Side-chain substitutions in a minibinder against a DUF3820 family protein

The target is a DUF3820 family protein from Pseudomonadota.

Target sequence: MNPEKLKLLVAREMPFGKYQGRLLADLPGDYLNWFARQGFPAGELGSLLALMHEIDHNGLSALLDPLRTRPREPLRPGPSKTPIRFN

Starting binder sequence: GNEEEEEYEFESLEEYLRFLMTLLRGLRNKRFRRSREFREFLRKVAKNPKLARIVRRAIERSQ

Backbone model:
């Protein structure tokens, strides 16, 4: 699995449906379960939803929180060390 | 308080992503859970009680 996919969960928005515009990492578990029963969409979105469903199913959603505070693209070389905290 | 000092247990975002990837791999693959790599991963996890609790519960659920 590509670590880029984990970052996409907190950057990519749902492109359609009831929760259009919400980050994939913020989709409700029941909604993700619905996709699991019906089948995930094909392509990249489907693989991201399946990954998010797995994370939610294992109770790991809080581990995505440190990724939410990271810049998506570096604008300049800076310190590579950034604090990662768990509450 | 001074709990902020524990915020440096990962040196970089890349290290944290590798940690998450190793965890997910261990949840998917019981043979990998028996590996030296995964055992060392768990020892690192044990140094952070909050993280250890999350990881332990995930492993128990995946059985």

All structures and effects on binding described here are computed, and only experiments could confirm them.

1. The first variant applies S12F/K50Q to the starting design, which serves as the current lead. Loop residue S12 grazes target I84, while K50 in helix 5 has no stable target contact. Predicted binding is essentially unchanged, and the substitutions are dropped. Neither new residue engages the target, which probably explains the indifference.

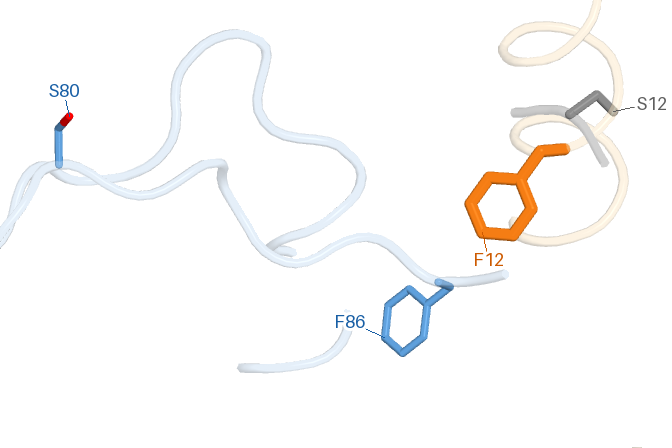
S12F with target S80 and F86, showing the old side chain in gray, the new in orange and target residues in blue. These views use one predicted model apiece and draw its polar contacts as dashes; the text counts only contacts that most of the models share.

2. M21E/R28K alters helix 2, where M21 rests against target M1, P3 and L6, and R28 forms a salt bridge with target E54. The pair is predicted to impair binding. E21 loses target L6, and K28 touches target E54 without bridging to it. Either a carboxylate in a nonpolar patch or the lost ion pair could be responsible.

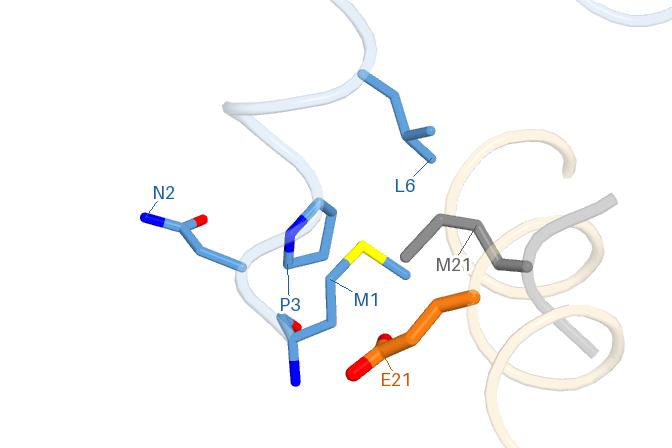
M21E with target M1, N2, P3 and L6.

3. S12H/Y16M/L17V/L20I changes S12 and three helix 2 residues. Y16 hydrogen-bonds to the target's L63 backbone and meets its P66, L67, I84 and F86; L17 contacts target P3, L6, K7 and L67; L20 covers target L6 and L63. Binding is predicted to be impaired. The binder shifts, and although V17 and I20 keep their partners, M16 loses the hydrogen bond along with target I84 and F86, making it a plausible but unisolated cause.

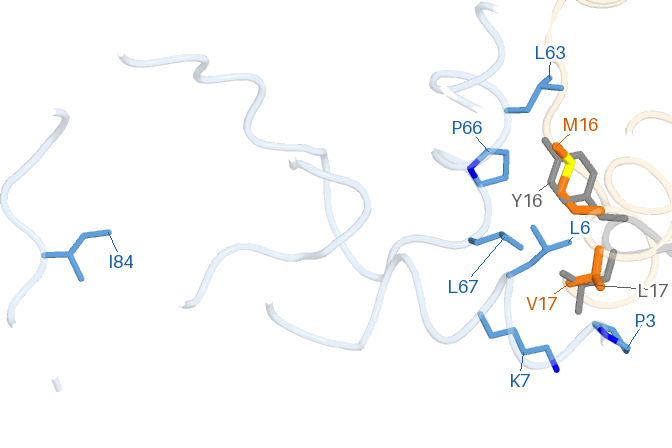
L17V and Y16M with target P3, L6, K7, L63, P66, L67 and I84.

4. L17K/F19M/L27A/K50R replaces L17 in its largely nonpolar site, F19 at the fringe of target L63, L27 against target N58, and the noncontacting K50. A severe impairment of binding is predicted. The binder cannot be placed reliably, so contacts offer no explanation, though burying a lysine at position 17 could be costly.

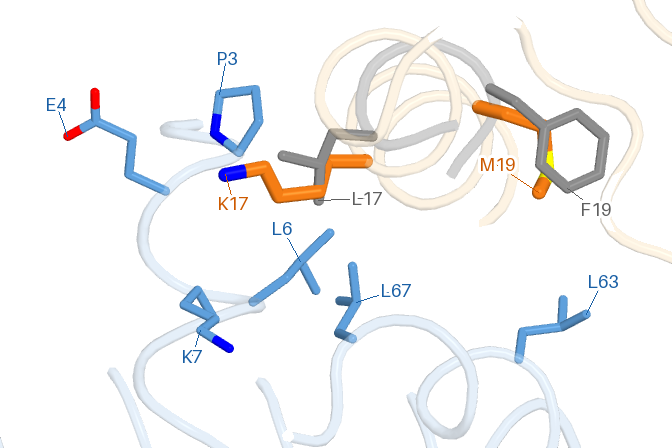
L17K and F19M with target P3, E4, L6, K7, L63 and L67.

5. In E7D/Y16F/M21F/R28I, the original E7 of helix 1 pairs with target R85, while Y16, M21 and R28 engage the target around L63, M1 and E54, respectively. This variant is predicted to impair binding greatly, and no dependable complex emerges. Removing the tyrosine hydroxyl and the arginine charge may both contribute.

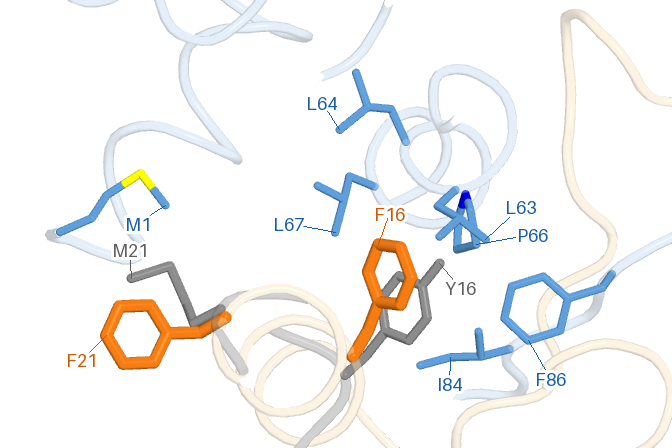
M21F and Y16F, laid onto the earlier design's pose, with target residues including M1, L63, P66 and L67.

6. Y16F alone removes the hydroxyl from the residue that hydrogen-bonds to the target's L63 backbone. This small change is predicted to impair binding severely. The ring touches target L63, P66 and L67, but the bond disappears and the binder moves, losing this residue's contacts with target I84 and F86. The hydroxyl probably supplies a directional anchor that nonpolar contact cannot replace.

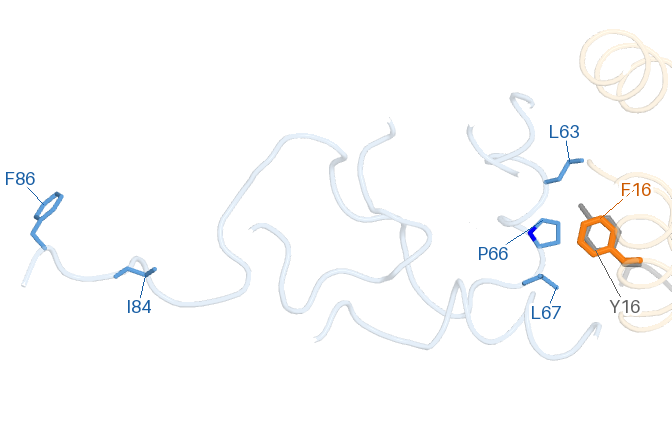
Y16F with target L63, P66, L67, I84 and F86.

7. L27I/L51K exchanges the helix 2 leucine beside target N58 and a helix 5 leucine lying against target L63. Predicted binding is greatly impaired. In the displaced complex, I27 meets target L60, binder L23 loses that partner, and K51 makes no lasting contact. Branching near the backbone at 27 or charge at 51 may disturb the nonpolar face.

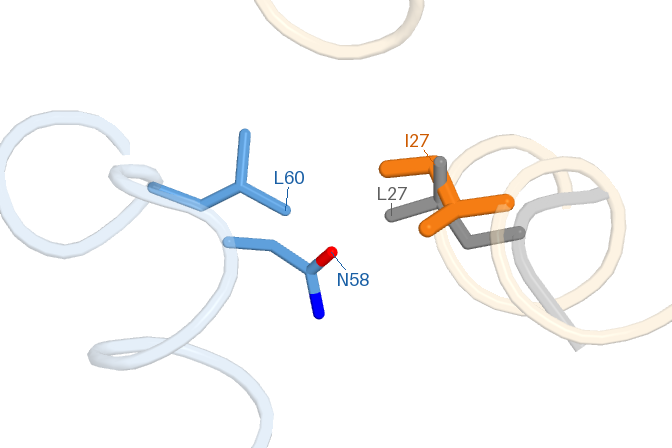
L27I with target N58 and L60.

8. R28Y puts an aromatic ring in place of the arginine paired with target E54. The substitution is predicted to impair binding sharply. Y28 still reaches that glutamate but cannot form a salt bridge, suggesting that this site rewards complementary charge more than bulk.

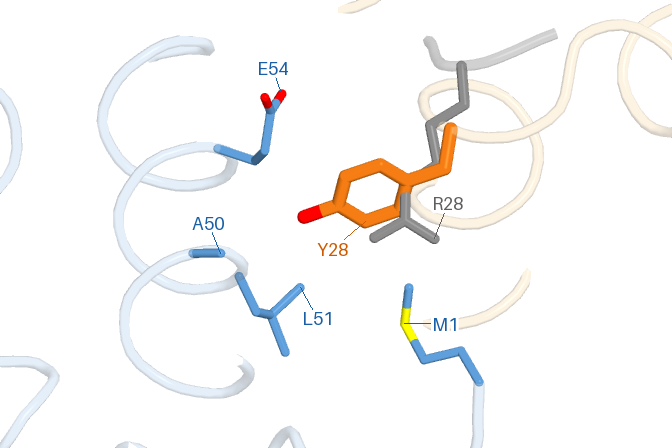
R28Y with target M1, A50, L51 and E54.

9. Y8L/F10L replaces Y8 in helix 1, which brushes target P83 and I84, and loop residue F10, which lies against target I84 and F86. Little change in binding is predicted, and the current lead stays. The binder repositions with neither leucine holding the target, so the original aromatic contacts appear dispensable.

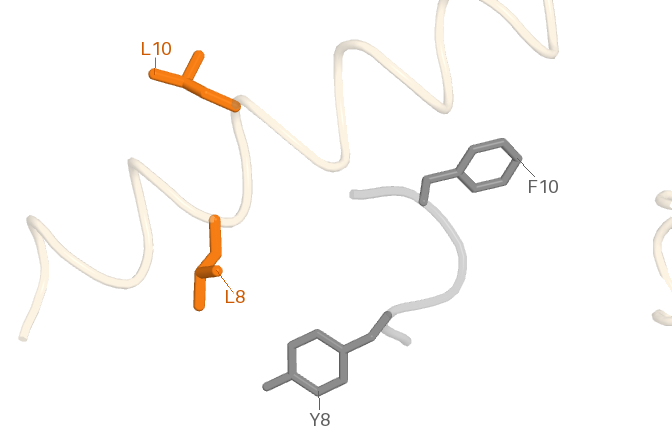
F10L and Y8L, with the old binder laid onto the new pose.

10. G1S/E6R changes the binder's first residue and reverses a charge in helix 1; neither original residue contacts the target consistently. The variant is predicted to improve binding and becomes the current lead. S1 and R6 also lack stable partners, so direct contacts do not explain the gain.

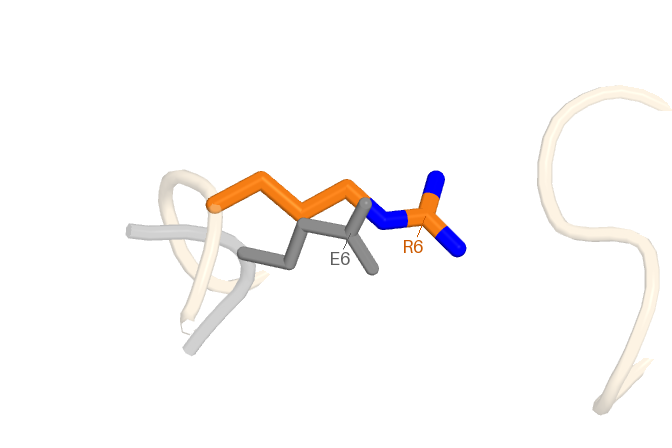
E6R, with no target residue near enough to draw.

11. E7K/Y16E/M21E/R61N acts on a lead in which E7 is now free of the target, Y16 retains its backbone hydrogen bond, M21 covers the target's N-terminus, and R61 in helix 5 touches target N58. Binding is predicted to be strongly impaired. The binder shifts: E16 meets only target L6, E21 bonds to the target's M1 backbone, and binder K7 and N61 are unengaged. Acidic groups probably suit these nonpolar sites poorly, although no substitution is isolated.

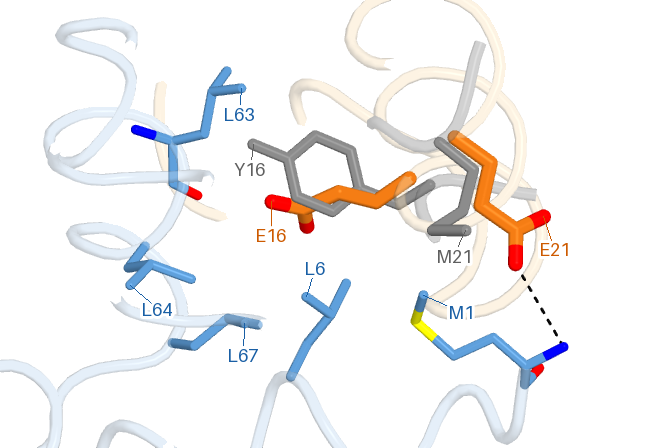
Y16E and M21E with target M1, L6, L63, L64 and L67, the old binder laid onto the new pose.

12. R28D/L51W/R53Q/I54Y changes the partner of target E54 and three helix 5 residues: L51 skims target L63, I54 rests on it, and R53 has no steady partner. The combination is predicted to impair binding greatly. Both new rings reach target L63, but the binder moves and D28 places negative charge beside target E54. Repulsion is a likely contributor, perhaps alongside crowding.

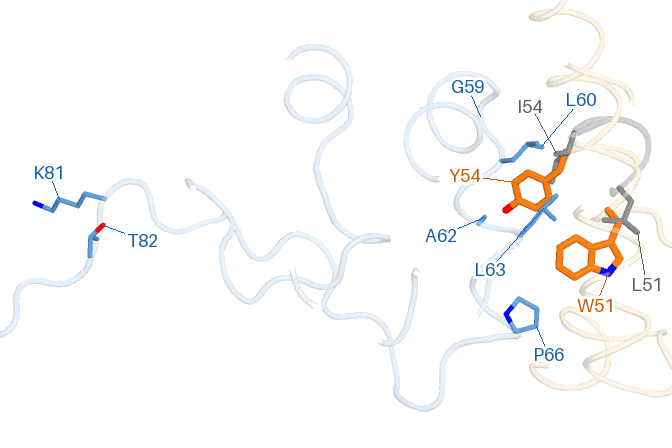
I54Y and L51W with target residues including L60, A62, L63 and P66.

13. E5L replaces a helix 1 glutamate that forms a salt bridge with target R85 in the current lead. It is predicted to improve binding and is carried forward. L5 settles against target P66 as the binder repositions. Binder S1 gains backbone hydrogen bonds to target P66 and R68, binder E4 meets target D65, and Y16 releases target I84 and F86. Leucine plausibly suits the nonpolar proline ring and favors this arrangement.

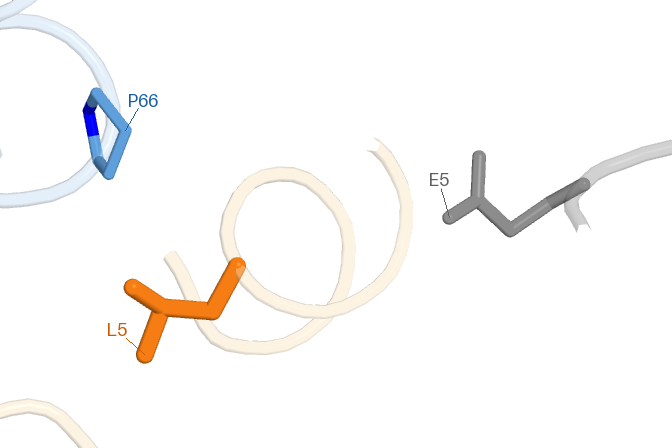
E5L with target P66, the old binder laid onto the new pose.

14. In E4L/L13V/F41M/I59V, binder E4 lies against target P66 and the like-charged D65, L13 only skirts target K7, P66 and L67, and F41 and I59 lack stable target contacts. Improved binding is predicted, and all four substitutions enter the current lead. L4 keeps the same neighbors, V13 grazes target L67, and the others remain unengaged. Relief of charge repulsion is a reasonable explanation, though the individual effects are not separated.

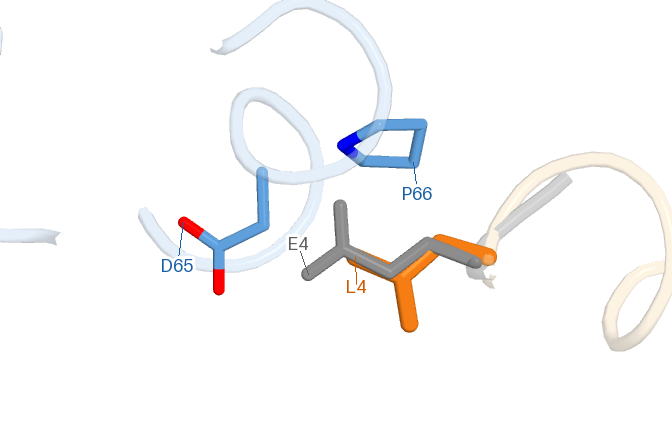
E4L with target D65 and P66.

15. R31E reverses a charge in helix 3, at a position without persistent target contact. Binding is predicted to stay about the same, and the substitution is not kept. E31 is likewise unengaged, presumably too remote for its charge to matter.

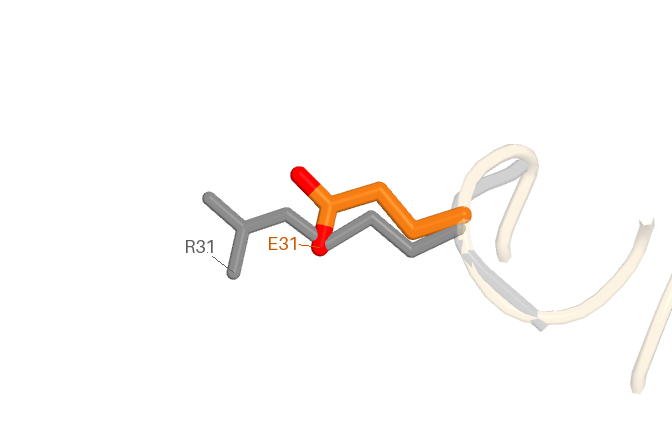
R31E, with no target residue close enough to show.

16. L27Y enlarges the helix 2 residue that touches target N58. The change is predicted to impair binding. Y27 reaches target L60 as well, but binder F19 loses target L63, and R61 loses the hydrogen bond it makes to the target's H57 backbone in the current lead. The ring seems to gain contact at the expense of the surrounding fit.

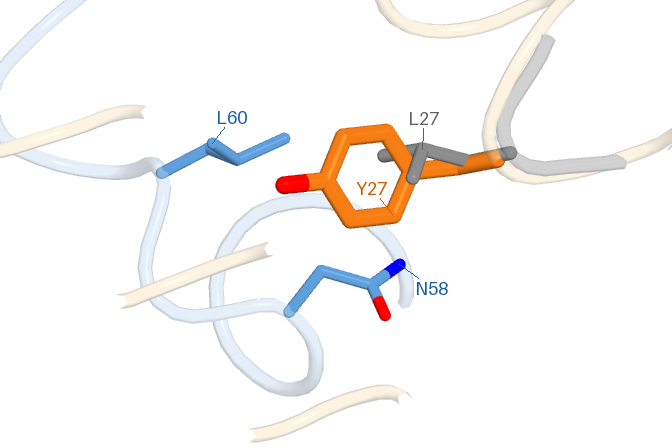
L27Y with target N58 and L60.

17. L17K/L27S/R28K/A58R replaces L17 in its site around target L6, L27 beside target N58, R28 opposite target E54, and helix 5 residue A58 against target L60. Together they are predicted to impair binding severely. K28 preserves the salt bridge and R58 hydrogen-bonds to target N58, but K17 and S27 make only glancing contact. The polar interactions apparently cannot offset the lost packing.

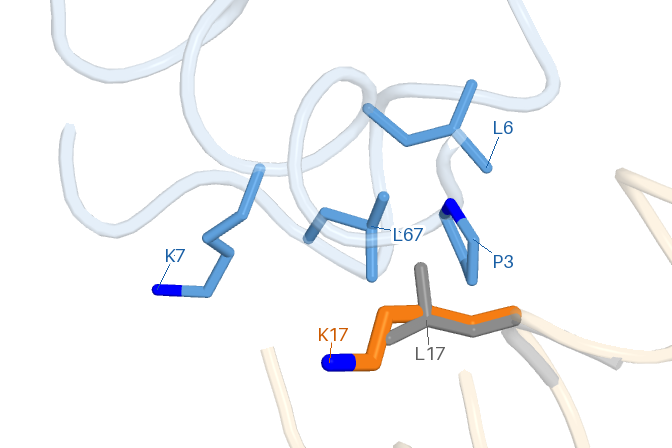
L17K with target P3, L6, K7 and L67.

18. K50E reverses the charge of a helix 5 lysine with no regular target partner. Predicted binding is effectively unaltered, so the current lead stands. E50 also stays clear of the interface, consistent with the neutral result of the variant containing K50Q.

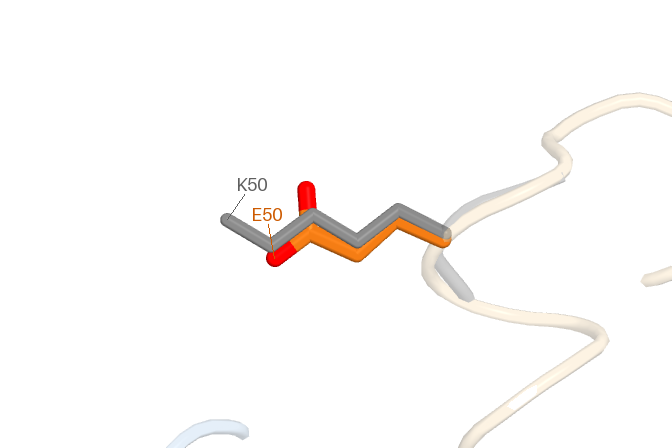
K50E, with no target residue within drawing range.

19. L17Y introduces a ring where leucine sits among target P3, L6, K7 and L67. This is predicted to impair binding. Y17 retains all those neighbors, while binder R28 loses target M1. The contacts explain little, though leucine's shape may fit better.

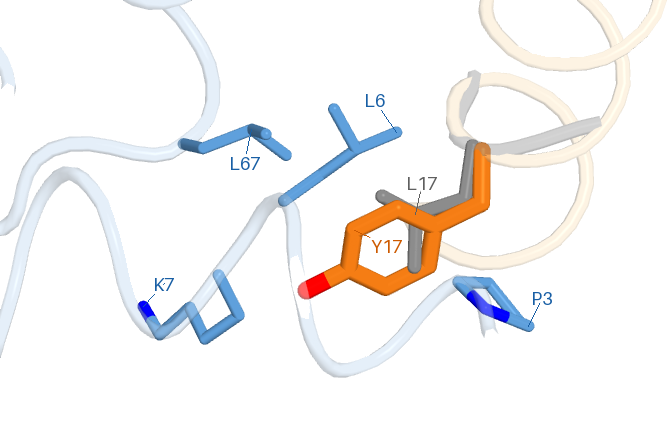
L17Y with target P3, L6, K7 and L67.

The best design overall is variant 14, which carries G1S/E4L/E5L/E6R/L13V/F41M/I59V. It is predicted to bind far better than the starting design, through a confidently modelled interface.

Final binder sequence: SNELLREYEFESVEEYLRFLMTLLRGLRNKRFRRSREFREMLRKVAKNPKLARIVRRAVERSQ

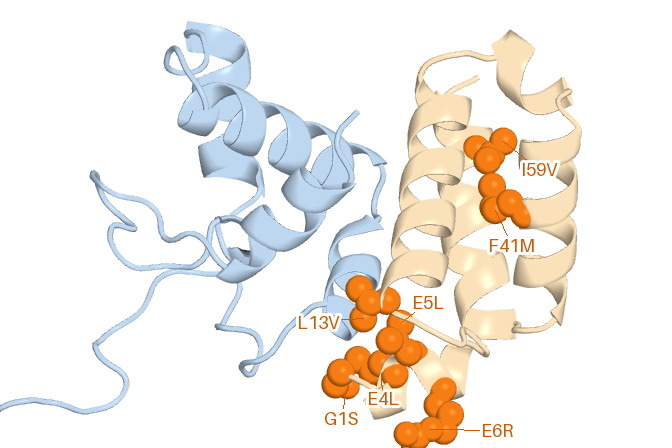
The final complex, with the target pale blue, the binder pale orange and side chains that differ from the start as orange spheres.

The predictions favor an interface carried by binder helix 2, with tyrosine at 16 to hydrogen-bond to the target's L63 backbone and arginine at 28 to pair with target E54. Between them, nonpolar L17, L20, M21 and L24 cover the target's N-terminal patch, and leucine is preferred to tyrosine at both 17 and 27. Binder F19, L23, I54 and A58 provide nonpolar cover for target L60 and L63, while R61 bonds to the target's H57 backbone, although these residues are not tested singly. In helix 1, the favored designs have leucine in place of glutamate at 5 and, with less direct evidence, at 4, near target P66 and D65.

The predictions argue against removing the hydroxyl at binder position 16 or the positive charge at 28. Variants with charged residues at 16, 17, 21, 51 or 58 also fare poorly, though always alongside other substitutions. Positions 8 and 10 tolerate leucine, and 31 and 50 tolerate charge reversal, without a predicted gain.